# Designing a nanobody against a DUF3558 domain protein

An arginine, long and positively charged, sits on a strand of our target, a DUF3558 domain-containing protein from Actinokineospora spheciospongiae. The site around it combines strands and loops. All structures and binding outcomes here are computed, and only experiments could confirm them.

Target: MASLDPCEMLTDAQKRTLGVTGEPKPNETTSSKYCQWQVDDNPAVPDGYALGVLVFPESGIDQVNAVGEKTPVTVGSRRAIQSVRAGGSVCAISIEVTATSRVDVQASGDDAPELCTAALDAAKVVEPELP

Starting nanobody: QVQLQESGGGLVQAGGSLRLSCAASGRDFIIIDMGWFRQAPGKEREFVAAIDFLFDRTNYADSVKGRFTISRDNAKNTVYLQMNSLKPEDTAVYYCAAEFYDPRGTDEAYWGQGTQVTVSS

The predicted pose of the binder on its target:
């Protein structure tokens, strides 16, 4: 978990499929490491959005809490939680890695209805790379 | 352990301006986003504006675009809502909301207690 590099979790081919147009922007918080890309080439979200992949080595999906709606979903064979944040301008798919660790795949943009679909599509690309 | 303190509400005539502030305080937290919601008497709480601290994006409800501006102070855990060209339909209790990561591994979501904005015609 702690050794995962979110900026290296997508191949160039996967980035092209998802519509990624920007350079990776690595960052971290006290609880996660993350990477962000601008996505401008996804026709389902024509105004574009920021895609984030966040690694939480010590926070599992049962620790997700958000102001907006949370919905259990499945990504591959894994438990996951879809959560809406920031008044609908952020949608995250939190994918279980272990009971105490997770990876979030987030879409942040202006077009809230399509952001959850975009985040889920990206989560399906990320999930096979998880331990 | 996070506390949200709103300020800046009050009574103003239509066409006037107000600036709301919301300060987050407490220990050992990382803010993900902060924003404003409002609730008029007899209505459901509705989204007004938010700023995403991780991706540096702002979002506004259609009803306030062009009149309201959300901003943050780079040196403080504080957001502001500048409300211009106020209308009687903007009358509501305005709530600050924040989401943050807690270093103990529990994500948290908080609401402030609200501040009244009243716009007289």
């Amino acid at each position: 978990m702690a050794s995962l590099d979110p900026c290296e979790m997508l191949t160039d081919a996967q980035k092209r499929t998802l519509g990624v147009t920007g350079e990776p922007k690595p960052n971290e918080t006290t609880s996660s490491k993350y990477c962000q890309w601008q996505v401008d080439d996804n026709p389902a979200v024509p105004d574009g959005y920021a895609l984030g992949v966040l690694v939480f080595p010590e926070s599992g999906i049962d620790q997700v809490n958000a102001v907006g709606e949370k919905t259990p979903v499945t990504v591959g064979s894994r438990r996951a939680i879809q959560s809406v944040r920031a008044g609908g301008s952020v949608c995250a798919i939190s994918i279980e890695v272990t009971a105490t660790s997770r990876v979030d795949v987030q879409a942040s943009g202006d077009d809230a209805p399509e952001l959850c679909t975009a985040a889920l599509d990206a989560a399906k690309v990320v999930e096979p790379e998880l331990p | 352990q996070v506390q949200l303190q709103e300020s800046g509400g009050g009574l103003v005539q239509a066409g006037g301006s107000l600036r709301l502030s919301c300060a987050a305080s407490g220990r050992d937290f990382i803010i993900i986003d902060m924003g404003w919601f409002r609730q008029a008497p007899g209505k459901e709480r509705e989204f007004v504006a938010a700023i995403d601290f991780l991706f540096d994006r702002t979002n506004y409800a259609d009803s306030v675009k062009g009149r309201f501006t959300i901003s943050r102070d780079n040196a403080k855990n504080t957001v502001y809502l500048q409300m211009n060209s106020l209308k009687p339909e903007d009358t509501a209790v305005y709530y600050c909301a924040a989401e943050f990561y807690d270093p103990r591994g529990t994500d948290e979501a908080y609401w402030g207690q609200g501040t009244q904005v009243t716009v007289s015609s």

Residues are numbered sequentially along each chain, without an antibody numbering scheme. Each step edits the template, the best nanobody so far.

## 1. E99D

The binder's Glu99, in CDR3, has no assignable contacts, because the starting design lacks a reliable pose. What does shortening it by one carbon do?

Result: The edit outperforms the start in silico and becomes the template. Asp99 rests against the target's Ala66 and Val67, hydrogen-bonds to the Val67 backbone and forms a salt bridge with that arginine, Arg85. These contacts probably help settle the pose.

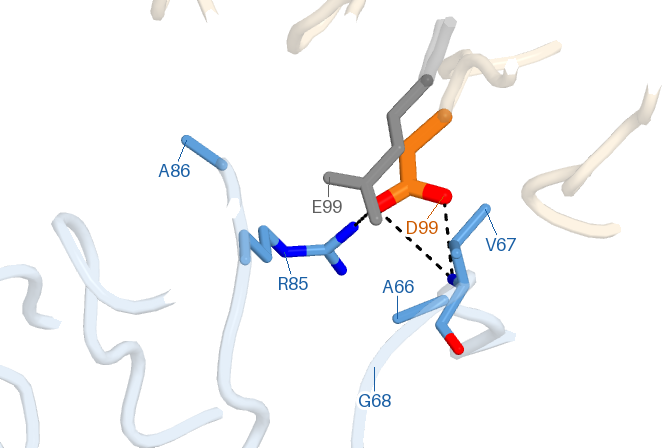
E99D near the target's Ala66, Val67 and Arg85, with the old side chain gray, the new one orange and target residues blue. Only one of the repeated predictions is pictured each time, with dashes for its possible hydrogen bonds; a bond that most other predictions lack is treated as absent in the text.

## 2. A109I

The binder's Ala109, in CDR3, lies against the target's Ala66 and Val67. How does a larger hydrophobic side chain fare?

Result: It underperforms badly in silico and is dropped. No reliable pose emerges, perhaps because branched isoleucine needs more room than this spot offers.

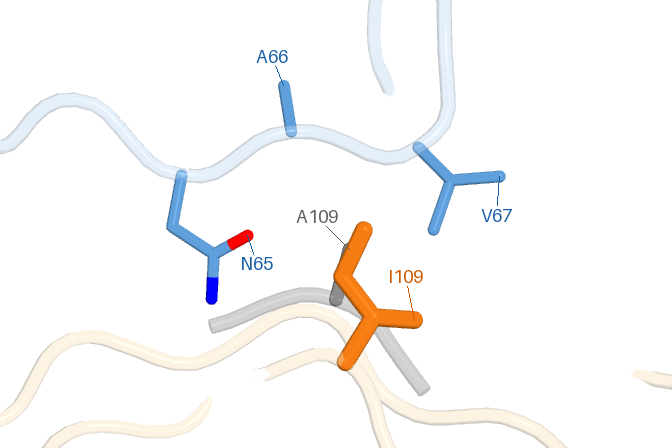
A109I beside the target's Asn65, Ala66 and Val67.

## 3. D107H

Asp107 in the binder's CDR3 runs along target residues Gln63 to Asn65, bonding backbone to backbone with Gln63 and pairing with Arg102. What happens with histidine?

Result: The template stays, as histidine underperforms in silico. The pose becomes uncertain; a rigid ring may fit poorly along this loop.

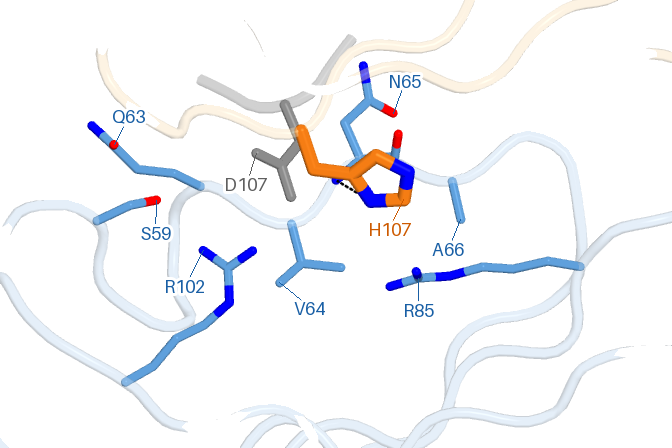
D107H with the target's Gln63, Val64, Asn65 and Arg102.

## 4. A50V + A97V + A98M

The binder's Ala50, in CDR2, touches the target's Ala86. In CDR3, Ala97 contacts the target's Val67 and Ala98 grazes it. What if all three grow?

Result: The trio underperforms in silico and is discarded. No dependable pose remains. Crowding is plausible, but no single edit can be blamed.

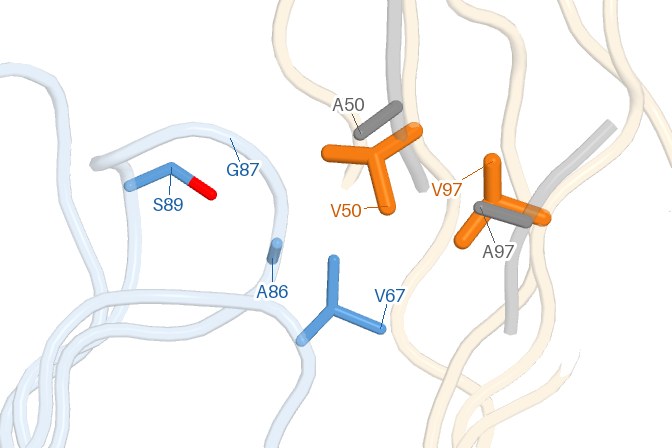
A50V + A97V near the target's Val67 and Ala86.

## 5. I30E

Ile30 in the binder's CDR1 leans on the target's Thr29. How does an acid compare?

Result: Glutamate outperforms isoleucine in silico and is kept. It preserves the contact and adds a hydrogen bond to the target's Thr30 backbone, suggesting that this edge suits a polar side chain. In CDR2, Leu54 and Phe55 reach the target's Tyr34, while Arg57 and Asn59 each lose a contact.

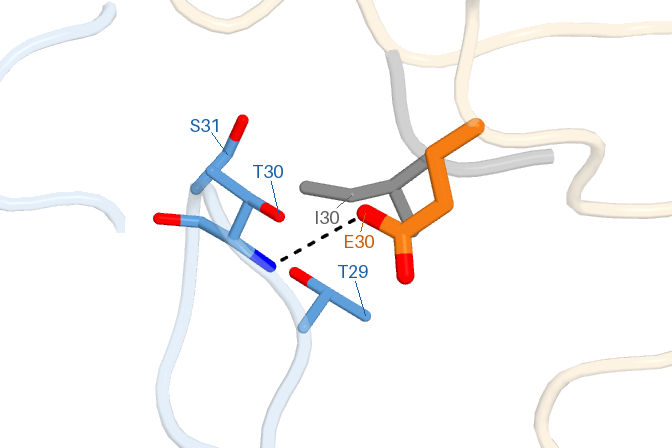
I30E beside the target's Thr29, Thr30 and Ser31.

## 6. D52P

The binder's Asp52, in CDR2, touches the target's Val90 and hydrogen-bonds to its Ser108. What does proline do here?

Result: In silico, proline underperforms, so aspartate stays. The ring touches both residues but cannot make the hydrogen bond, which may explain why the pose shifts. The binder gains contacts through Ile31 and Phe53 but loses those with the target's Thr30 backbone and Tyr34.

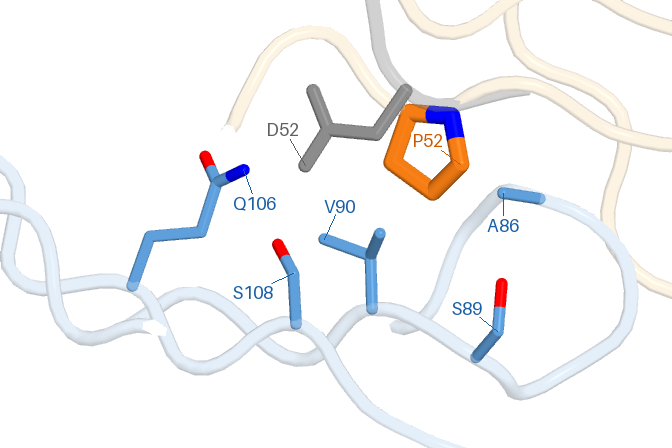
D52P near the target's Val90 and Ser108.

## 7. F55G

Phe55 in the binder's CDR2 spreads across the target's Tyr34, Gln36, Ala50, Leu51, Gly52, Gln106 and Ser108. What follows from removing its side chain?

Result: The variant underperforms by a wide margin in silico and is set aside. It has no reliable pose, suggesting that the ring anchors the binder on these strands.

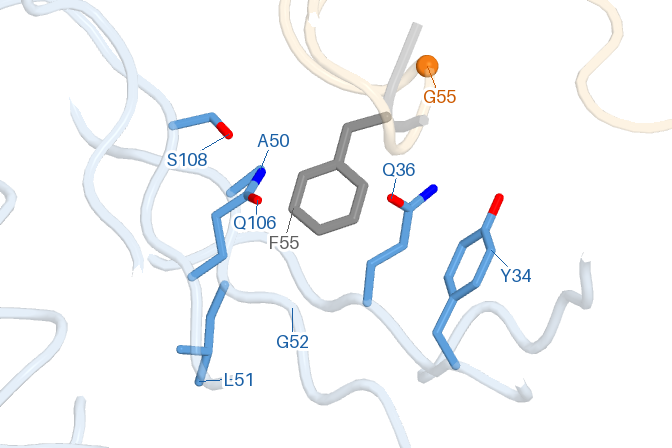
F55G among the target's Tyr34, Gln36, Gly52, Gln106 and Ser108.

## 8. D99E

The binder's Asp99 now touches the target's Ala66, Val67 and Arg85 and bonds to the Val67 backbone. What does restoring glutamate do in this template?

Result: The two perform about equally in silico, and Asp99 stays. Glutamate bonds to the target backbone at Val67 and Ala86, while the binder's Ala97 loses touch with Val67. Aspartate's earlier advantage apparently depends on the surrounding sequence.

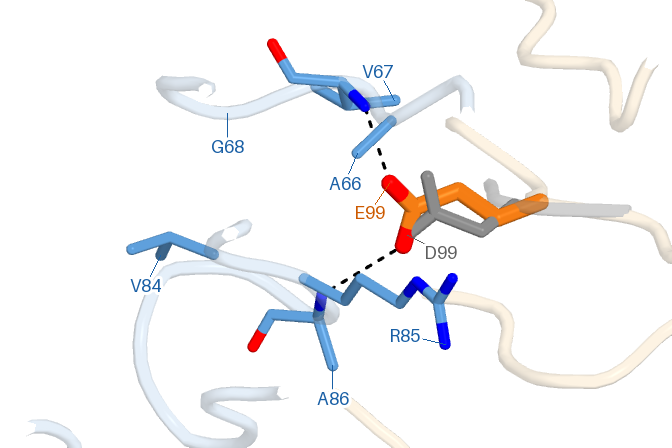
D99E with the target's Val67, Arg85 and Ala86.

## 9. P103R

Pro103 in the binder's CDR3 rests on the target's Thr30. How does a long, positive side chain compare?

Result: Arginine underperforms sharply in silico and is not kept. In a shifted pose, it touches the target's Gly87 and forms a salt bridge with Asp111, while the binder's Ala97 loses its Val67 contact and Asp99 its bond there. The new charge pair seems to cost more than it brings.

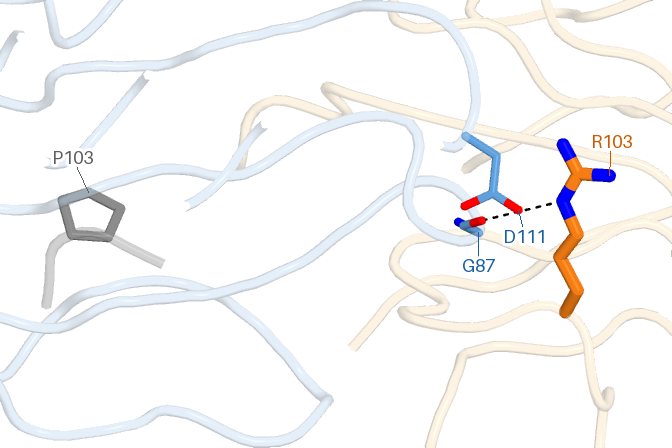
P103R near the target's Gly87 and Asp111, with the old binder laid onto the new pose.

## 10. D107Q

The binder's Asp107 touches the target's Asn65 and retains its Gln63 backbone bond and Arg102 salt bridge. What about a neutral amide?

Result: Glutamine outperforms aspartate in silico and joins the template. It bonds backbone to backbone with both Gln63 and Asn65 and touches Val64. The binder's Gly105 gains bonds to the target's Ser59 and Arg102, and its Glu108 to Asn65. Fit along this loop seems to matter more than charge, which would also explain histidine's result.

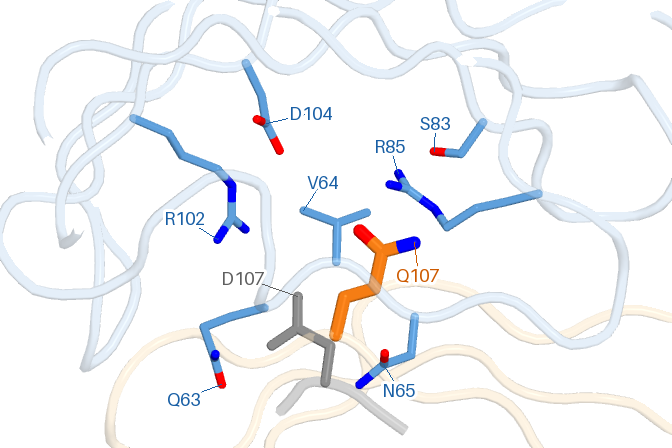
D107Q beside the target's Gln63, Val64, Asn65 and Arg102.

## 11. G105L

Gly105 in the binder's CDR3 bonds through its backbone to the target's Ser59 and Arg102. What does adding a side chain change?

Result: Leucine roughly ties in silico, so glycine remains. Leu105 keeps the Ser59 bond and touches the target's Glu58, while the binder's Gln107 takes over bonding to Arg102. The exchanges appear to balance.

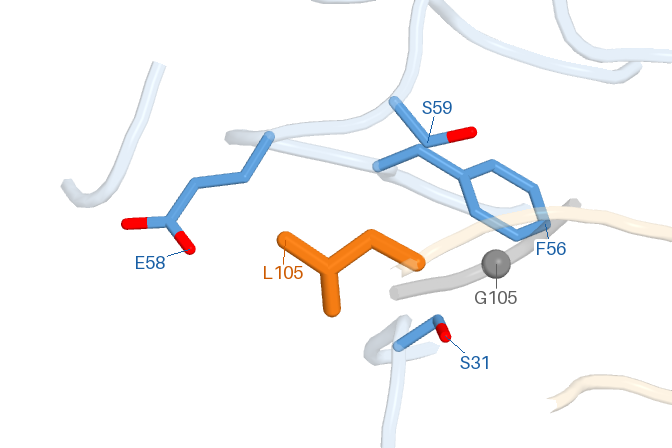
G105L near the target's Glu58 and Ser59.

## 12. D52A

The binder's Asp52 still hydrogen-bonds to the target's Ser108. How does a small nonpolar residue compare?

Result: Alanine underperforms in silico and is rejected. It only brushes the target's Val90 and Ser108, and the pose shifts. The binder's Asp28 and Ile31 gain contacts, but Glu30 and Ile32 lose theirs. As with proline, the missing carboxylate is a likely cause.

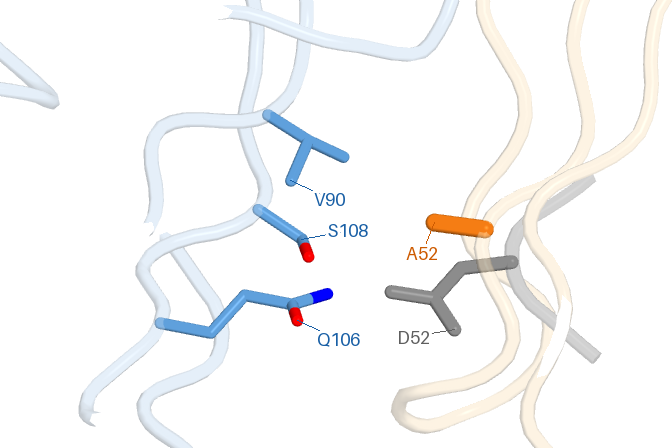
D52A with the target's Val90, Gln106 and Ser108.

## 13. Y101R

Tyr101 in the binder's CDR3 lies against the target's Thr29 and Phe56. What if a positive charge replaces the ring?

Result: This design underperforms heavily in silico, leaving the template unchanged. It adopts a different pose, with Arg101 paired to the target's Glu69. The aromatic contact probably helps hold the original orientation.

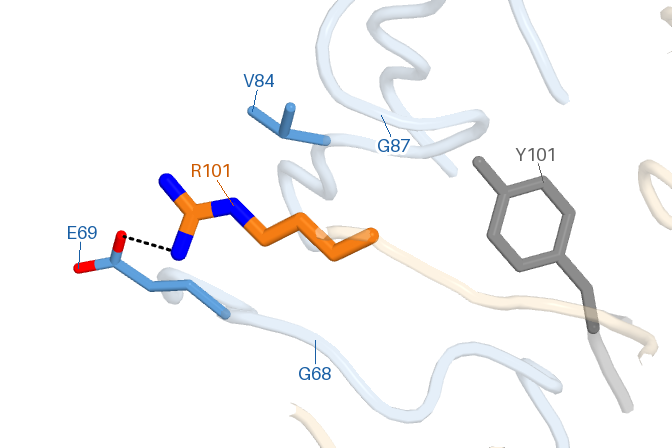
Y101R near the target's Glu69, with the old binder laid onto the new pose.

## 14. A50L

The binder's Ala50 touches the target's Ala86. What happens when it alone is enlarged?

Result: Leucine underperforms severely in silico and is dropped. It makes no lasting target contact, and the binder's Ile32, Gly105 and Glu108 each lose an interaction. Extra bulk may disturb how the binder seats, consistent with step 4.

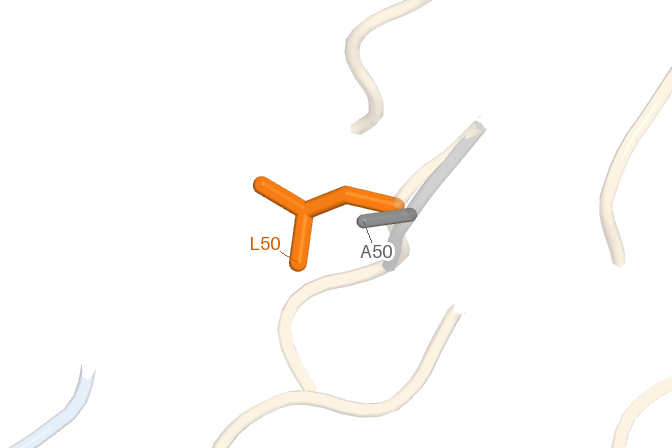
A50L, with the old binder laid onto the new pose and no target residue close enough to draw.

## 15. P103I

The binder's Pro103 now just grazes the target's Thr30 and Ser31. How does isoleucine fare?

Result: It outperforms proline in silico and is carried forward. Ile103 merely brushes Ser31, so its own contacts do not explain the gain. Elsewhere, the binder's Ile32 backbone bonds to the target's Arg85, Asp52 trades Ser108 for a salt bridge with Arg85, and Arg57 pairs with Asp110; Phe55 leaves Tyr34. Isoleucine may let the loop relax without the competing charge pair that arginine made.

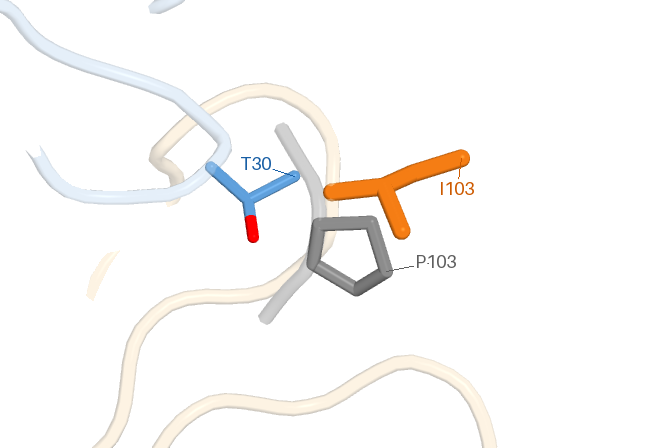
P103I near the target's Thr30.

## 16. D33S + F100A + E108S

Asp33 in the binder's CDR1 touches the target's Ala86 and forms a salt bridge with Arg85. In CDR3, Phe100 has no stable contact and Glu108 bonds to the target's Asn65. What does trimming all three do?

Result: Together they outperform the template in silico and replace it. The serines only skim their old partners, and Ala100 stays clear. The binder's Leu54, Phe55 and Asp99 gain contacts with the target's Gln36, Val90 and Arg85 respectively, while several backbone bonds disappear. Smaller side chains may ease the fit, but no edit can be credited alone.

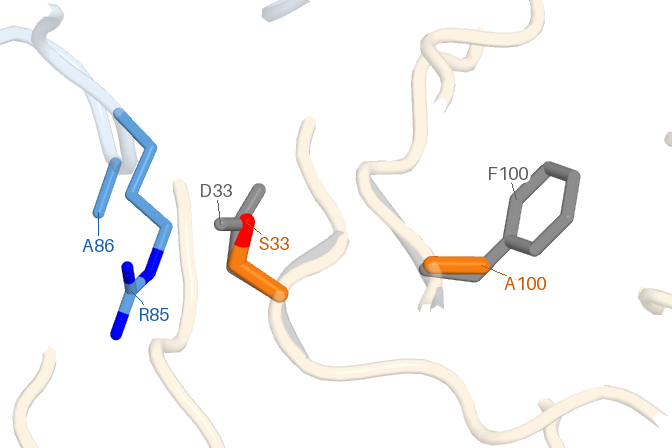
D33S + F100A near the target's Arg85 and Ala86.

## 17. I32V

Ile32 in the binder's CDR1 presses against the target's Arg85. What difference does one carbon fewer make?

Result: Valine underperforms in silico, so isoleucine stays. Val32 has no steady contact, probably because it falls short of Arg85. The binder's Phe37 and Phe47 move toward the target's Gly88, leaving Val67 and Ala86 respectively.

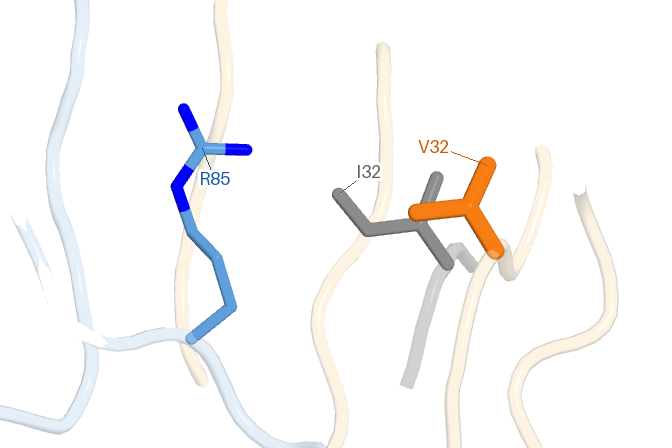
I32V beside the target's Arg85.

## What this target wants

The best design comes from step 16 and carries I30E + D33S + E99D + F100A + P103I + D107Q + E108S. It far outperforms the start in silico, with a confidently predicted interface.

Final nanobody: QVQLQESGGGLVQAGGSLRLSCAASGRDFEIISMGWFRQAPGKEREFVAAIDFLFDRTNYADSVKGRFTISRDNAKNTVYLQMNSLKPEDTAVYYCAADAYDIRGTQSAYWGQGTQVTVSS

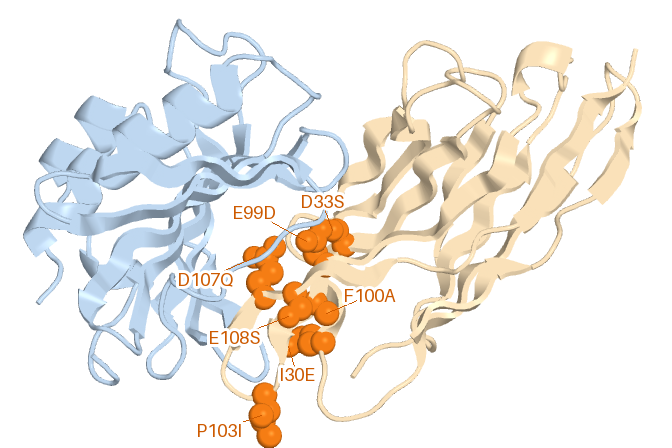
The final complex, with the target pale blue, the binder pale orange and side chains that differ from the start as orange spheres.

Around the target's Arg85, the predictions favor an acid at binder position 52, either acid at 99 and isoleucine at 32. They favor aromatic rings at binder positions 55, on the strands around Gln36 and Gln106, and 101, against Thr29 and Phe56. The binder's Glu30 suits the target's Thr30 loop, and its Gln107 suits backbone pairing at Asn65.

The predictions also favor alanine at binder positions 50 and 109, facing the target's Ala86 and Val67, which framework residues Phe47, Phe37 and Trp111 help cover. Isoleucine does best at binder position 103, despite scant contact. Avoid enlarging those alanines, removing the aromatic rings or the acid at 52, and placing histidine at 107 or arginine at 101 or 103. Both arginines find salt bridges, yet both designs are predicted to bind far less well.